The target was a DUF1573 domain-containing protein from Chitinophagaceae.

Target sequence: MKKGLLIFVAAATLIACKSTSGKAGEASGDSVATAQKEKALADSANFTTAVWVDSTFKDVGKVKKGQVVEIPFTIKNTGDKPLVIASVSPGCGCTVGEKPEKPILPGEEGKVVAKFNSAGQAEGSHNKNMTVHANTKPFTETVLNFKVEVVN

Starting minibinder sequence: DDDLMEGFSREERRQFRRMLREFRRFMRENGLNPGNFRQAMQQFYQKMQQRMQSMSPENRERFEKLMIAMVEYIIKMMEEAKKEEQEEAQ

Structure prediction before any mutation:
Amino acid sequence: MKKGLLIFVAAATLIACKSTSGKAGEASGDSVATAQKEKALADSANFTTAVWVDSTFKDVGKVKKGQVVEIPFTIKNTGDKPLVIASVSPGCGCTVGEKPEKPILPGEEGKVVAKFNSAGQAEGSHNKNMTVHANTKPFTETVLNFKVEVVN
Amino acid sequence: DDDLMEGFSREERRQFRRMLREFRRFMRENGLNPGNFRQAMQQFYQKMQQRMQSMSPENRERFEKLMIAMVEYIIKMMEEAKKEEQEEAQ
């Protein structure tokens, strides 16, 4: 087996590509905080460890069509570096993700919330996902999954 | 293979290989799916974190370092295998 060398070193290459392009007219003070977040994700020496307290999968059960359901996922920083959640990306437009905007300090917990809107969904069982990007090892991307049964 | 285990003690290498066997068994029992491979590794890692809760803090830290190394090793090997297949297909 020979080593592949051109596939990115996971977290570092993804972040470097975008961070230089846009400060989007932000106030000067916030650019320091943004640079610190980008630095945390760019260097694996700044990575921490974390545990998803309740699991990365939740069975929500039955929801009545038309309801918006909030599914919280709790993450605990078990390492010795601040935990930065850079992004949360739902797999469909039926879901909106919410994340802590401040770093989660060592030993502390935070919540990532999936808000699922059942109005546009057919009756029956649905499996949905949401991808979390953070300065965690060994994975910088974690897929959160939930199952929901839409009923009338 | 051997190069990625450089710097591990003999005991650590045995534990690492045992973890690899457990991971392969886990993948077989849950059905290997290329689209779900990373999710399966994440699930396995979380299962191992639960096992570590019964360990002393020192043993837990050592075990976690080996688990992280094993996951990073597997990811690297899978990415290298994909790249080699693409190059041979040309």

Every structure and binding outcome here came from computation rather than experiment.

The first mutant, Y45H, had compromised predicted affinity relative to the starting design, which served as the baseline. Tyr45, on binder helix 2, had rested against target Pro138 and Phe139, whereas the mutant could not be placed reliably. Histidine is smaller and more polar, and probably covered those nonpolar rings less well.

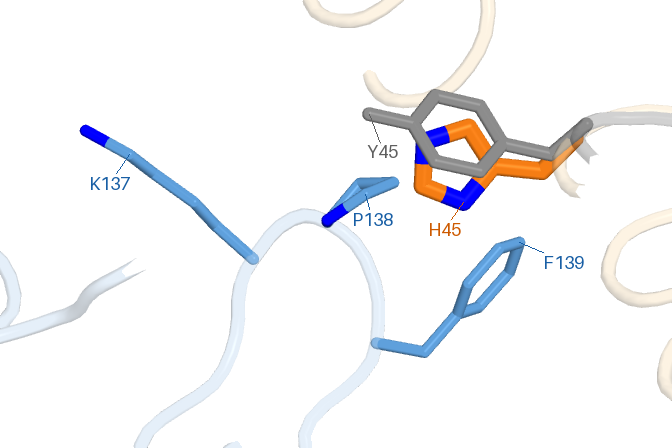
Y45H laid onto the baseline pose near target Lys137, Pro138 and Phe139, with the old side chain gray, the new one orange and target residues blue. Only one of the repeated predictions is pictured each time, with dashes for its possible hydrogen bonds; only those that persist from model to model count as bonds in the text.

Against the target, the Y45W/E79L/E80L form was predicted to perform worse than the baseline. No dependable pose emerged. Glu79 and Glu80, on binder helix 3, had made no steady contact, so suspicion fell on the bulky tryptophan beside target Pro138 and Phe139, although its effect was not isolated.

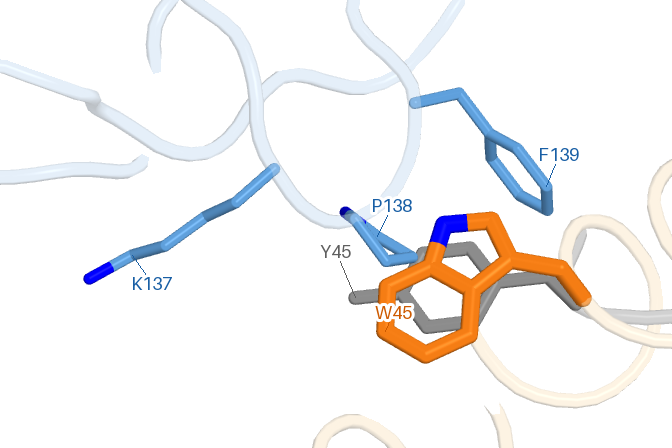
Y45W overlaid on the baseline pose, with target Lys137, Pro138 and Phe139.

Introducing Q42Y, M77L and E80Q lowered predicted affinity and left the binding mode uncertain. Of the replaced residues, only helix 2's Gln42 had engaged the target, touching its Phe139 and hydrogen-bonding to the backbone of Glu141 and Val143. Tyrosine plausibly could not reproduce those amide bonds.

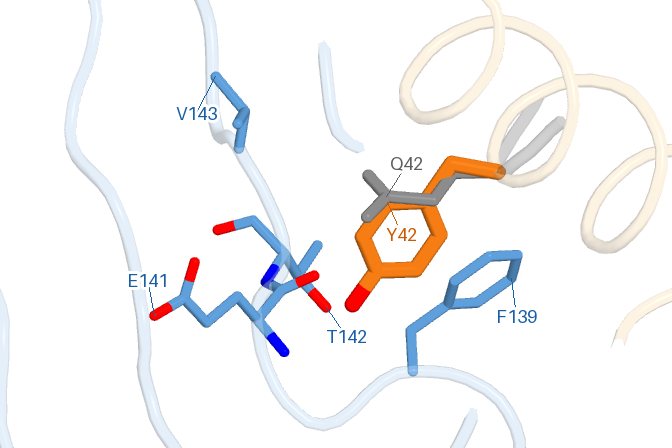
Q42Y overlaid on the baseline pose, with target Phe139, Glu141, Thr142 and Val143.

Set against the baseline, the Q42V/Y45D/E80D mutant showed inferior modelled binding, with no convincing placement. It removed both the amide that bonded to the target backbone and the ring that lay on target Pro138 and Phe139. Either loss could have mattered.

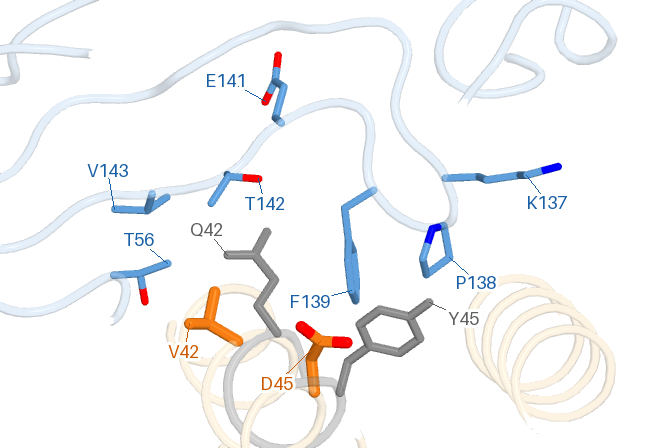
Q42V and Y45D overlaid on the baseline pose, with target residues including Pro138, Phe139, Glu141 and Val143.

For Y45F with E80D, the prediction was unfavorable, and the pose was unresolved. Phenylalanine kept the ring that had met target Pro138 and Phe139, hinting that the tyrosine hydroxyl also counted. E80D could not be excluded as a cause, though binder Glu80 had lacked a steady partner.

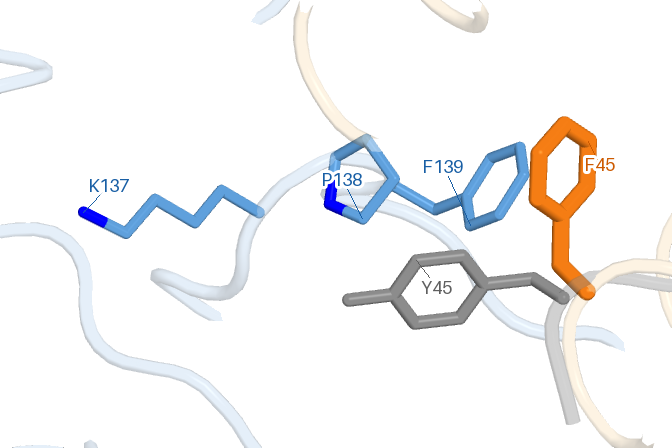
Y45F overlaid on the baseline pose, with target Lys137, Pro138 and Phe139.

Placed in the baseline, Q42E, I68N and M77K seemed unfavorable to predicted binding. The mutant's contacts could not be established. Glutamate lacks the hydrogen-bond donor that Gln42 could offer the target backbone, and asparagine put a polar group where Ile68, on helix 3, had leaned on target Lys137 and Pro138. Both were plausible liabilities.

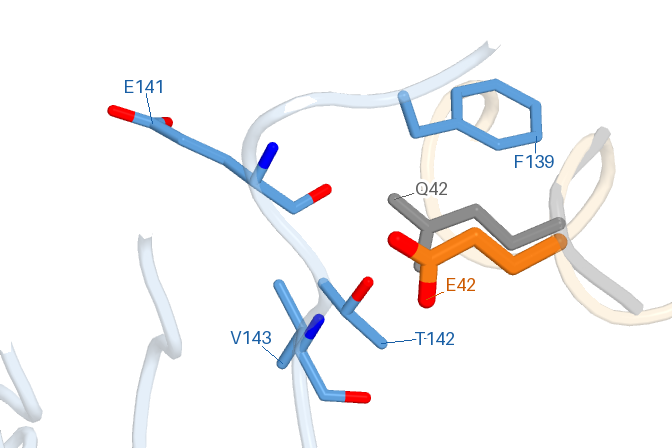
Q42E overlaid on the baseline pose, with target Phe139, Glu141, Thr142 and Val143.

Predicted affinity for I75V with E84F was compromised, and no trustworthy complex resulted. On binder helix 3, Ile75 had touched target Phe139, while Glu84 had only grazed target Met1. Valine may have fallen short of the ring, but the two substitutions were not separated.

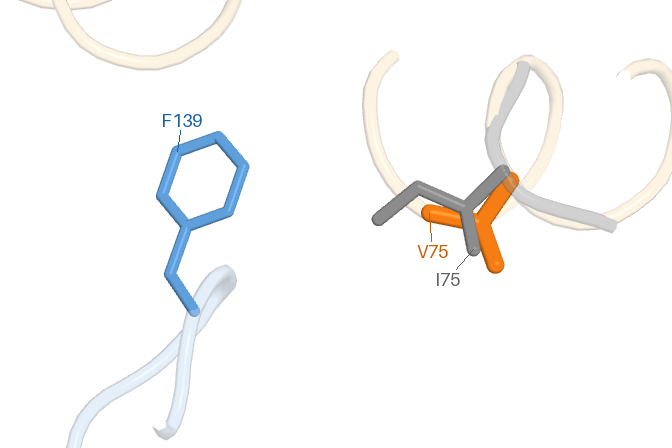
I75V overlaid on the baseline pose, with target Phe139.

The I68E form performed worse than the baseline in the predictions and had no well-defined pose. Binder Ile68 had offered a hydrocarbon surface to target Lys137 and Pro138. Glutamate might seem a natural partner for lysine, but the result suggested that nonpolar packing was worth more here than an opposite charge.

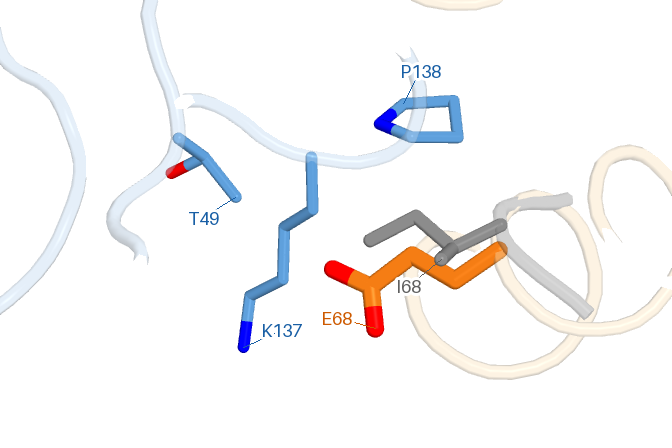
I68E overlaid on the baseline pose, with target Thr49, Lys137 and Pro138.

Introducing M41L into the still unchanged starting design raised its predicted affinity, and this mutant became the baseline. Both methionine and leucine at this helix 2 position lay against target Phe139, so the contacts alone did not explain the gain. The branched, less flexible leucine may have fitted the ring better.

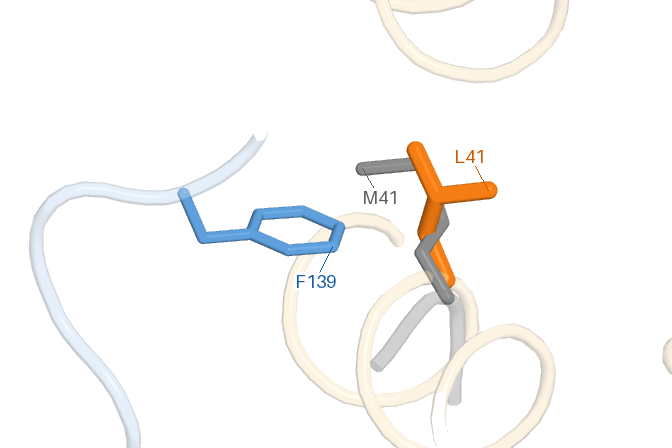
M41L beside target Phe139.

Compared with the new baseline, the Y45H/I68V mutant was far inferior in modelled binding and could not be positioned with confidence. Binder Tyr45 had covered target Pro138 and Phe139, and Ile68 had also met that proline. Shrinking both may have weakened the shared patch, though histidine had already been harmful alone and valine's part was unknown.

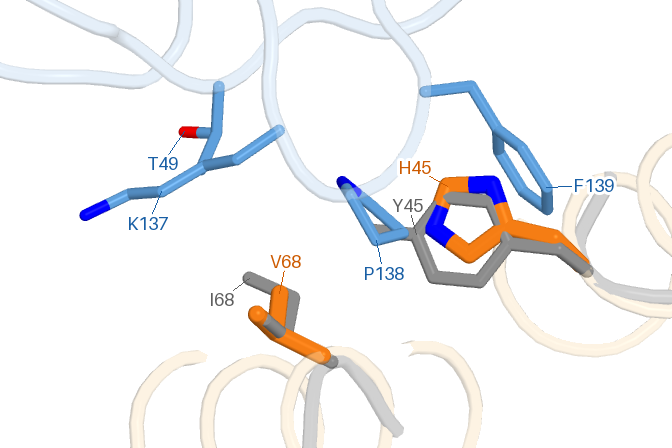
Y45H and I68V overlaid on the baseline pose, with target Thr49, Lys137, Pro138 and Phe139.

For G31D, Y45H and Q49M together, the computed verdict was unfavorable, with no reliable pose. Gly31, in a binder loop, had made no steady contact, while helix 2's Gln49 had hydrogen-bonded to the backbone of target Ala50 and touched Val51. Given its earlier showing, Y45H was the likeliest cause.

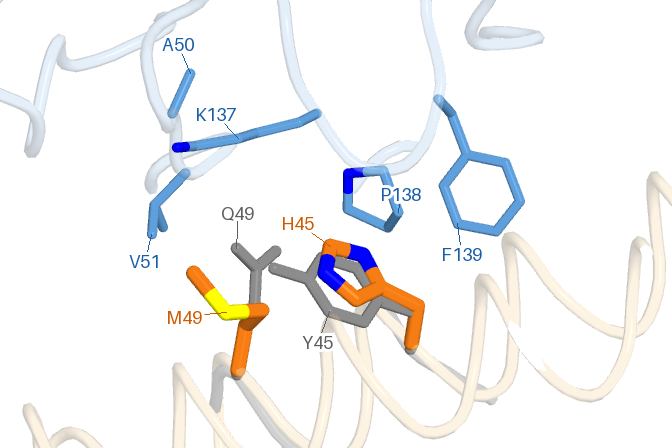
Y45H and Q49M overlaid on the baseline pose, with target Ala50, Val51, Lys137, Pro138 and Phe139.

L66I and V71G, placed in the baseline, appeared strongly unfavorable to predicted binding and left the pose in doubt. Both sat on helix 3, but only Val71 had steadily contacted the target, at Pro138 and Phe139. Glycine removes the side chain and tends to destabilize helices, and either effect could have contributed.

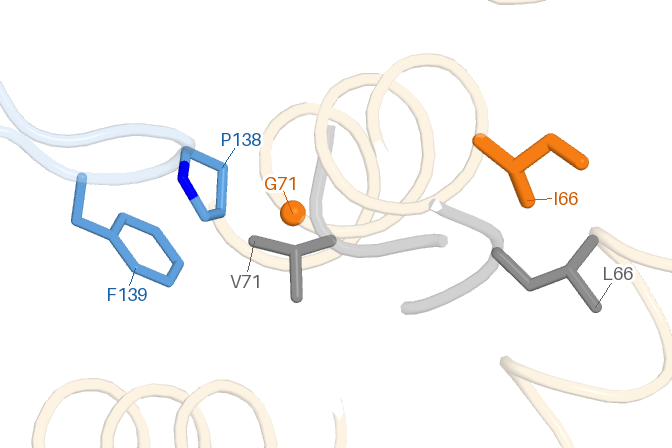
V71G and L66I, with target Pro138 and Phe139.

Predicted affinity for Q46N/Q49M/Q50R was improved, and all three helix 2 substitutions were carried forward. Gln46 had only brushed target Trp52 and Thr56, whereas the shorter Asn46 settled against both and hydrogen-bonded to the Trp52 backbone. Met49 kept the contact with target Val51 but gave up the bond to Ala50. Where Gln50 had lacked a steady partner, the longer Arg50 reached target Val51 and Asp54 and bonded to the backbone of Val53 and Asp54.

The pose also shifted, and binder Glu64 gained a hydrogen bond to target Thr49. This stretch of target backbone seemed to reward polar side chains of suitable reach, although no single substitution could be credited.

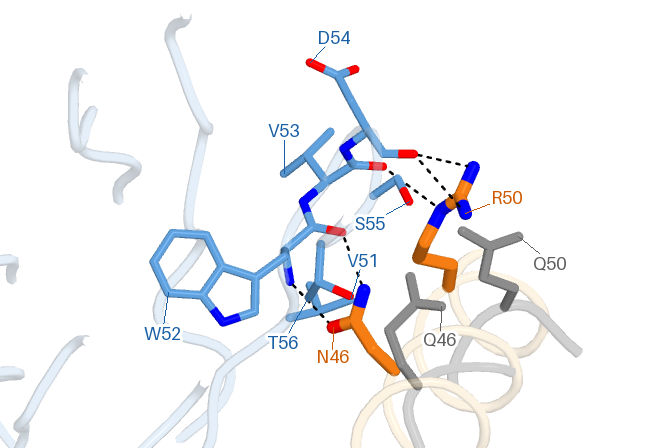
Q46N and Q50R beside the target stretch from Val51 to Thr56.

Against the target, the L32A/Q39L form was predicted to perform better than the baseline and replaced it. Binder loop position 32 made no steady contact before or after. On helix 2, Leu39 met target Val143 as Gln39 had, perhaps giving it a better hydrophobic match, though L32A may also have contributed. Binder Gln42 gained contact with target Thr142 but lost its bond to the Glu141 backbone, and binder Arg50 similarly gained target Ser55 while losing its bond to Asp54.

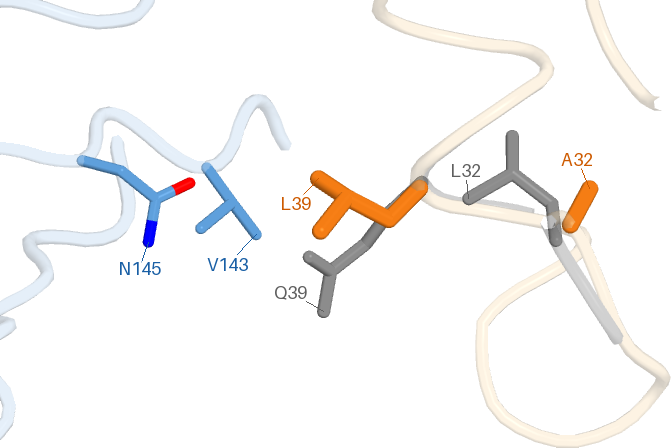
Q39L and L32A, with the old binder laid onto the new pose beside target Val143 and Asn145.

Introducing F63N, I68V and I75Q into helix 3 raised predicted affinity, and all three were kept. Position 63 had no steady contact in either form, and the smaller Val68 still met target Lys137 and Pro138. Ile75 no longer engaged the target steadily in this baseline, whereas Gln75 hydrogen-bonded to its Pro138 backbone. Binder Tyr45 gained a bond to the backbone of target Lys137, while binder Glu64 lost its hold on target Thr49. The new bonds may have outweighed that loss, but the substitutions were not tested separately.

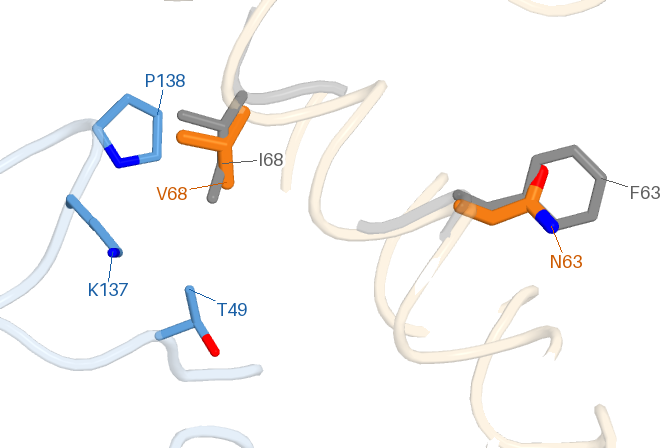
I68V and F63N, with target Thr49, Lys137 and Pro138.

That mutant was the best design overall, with a confidently modelled interface and far better predicted binding than the start. It carried L32A, Q39L, M41L, Q46N, Q49M, Q50R, F63N, I68V and I75Q.

Final sequence: DDDLMEGFSREERRQFRRMLREFRRFMRENGANPGNFRLALQQFYNKMMRRMQSMSPENRERNEKLMVAMVEYIQKMMEEAKKEEQEEAQ

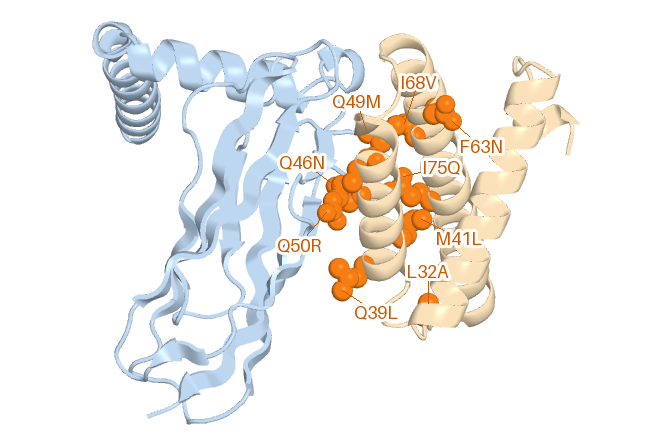
The final complex, with the target pale blue, the binder pale orange and side chains that differ from the start as orange spheres.

The predictions favored a nonpolar cradle around the target loop of Lys137, Pro138 and Phe139, built from binder Leu41, Tyr45, Val71 and a branched aliphatic residue at 68. Around it, they favored side chains that hydrogen-bonded to the target backbone: binder Gln42 to Val143, Tyr45 to Lys137, Asn46 to Trp52, Arg50 to Val53 and Gln75 to Pro138. Binder Leu39 covered target Val143, while binder Met49, Arg50 and Gln53 gathered around target Val51. Only Leu41's benefit was isolated, so the other gains applied to combinations.

The predictions disfavored histidine at binder position 45 and glutamate at 68, each tested alone. Every other mutant that replaced Tyr45 or Gln42 also lost ground, as did those carrying Asn68, Gly71 or Val75, making these changes the ones to avoid. That warning was less certain for grouped substitutions, since Q49M and I68V each appeared in a losing mutant alongside Y45H and later in a favored one that kept the tyrosine.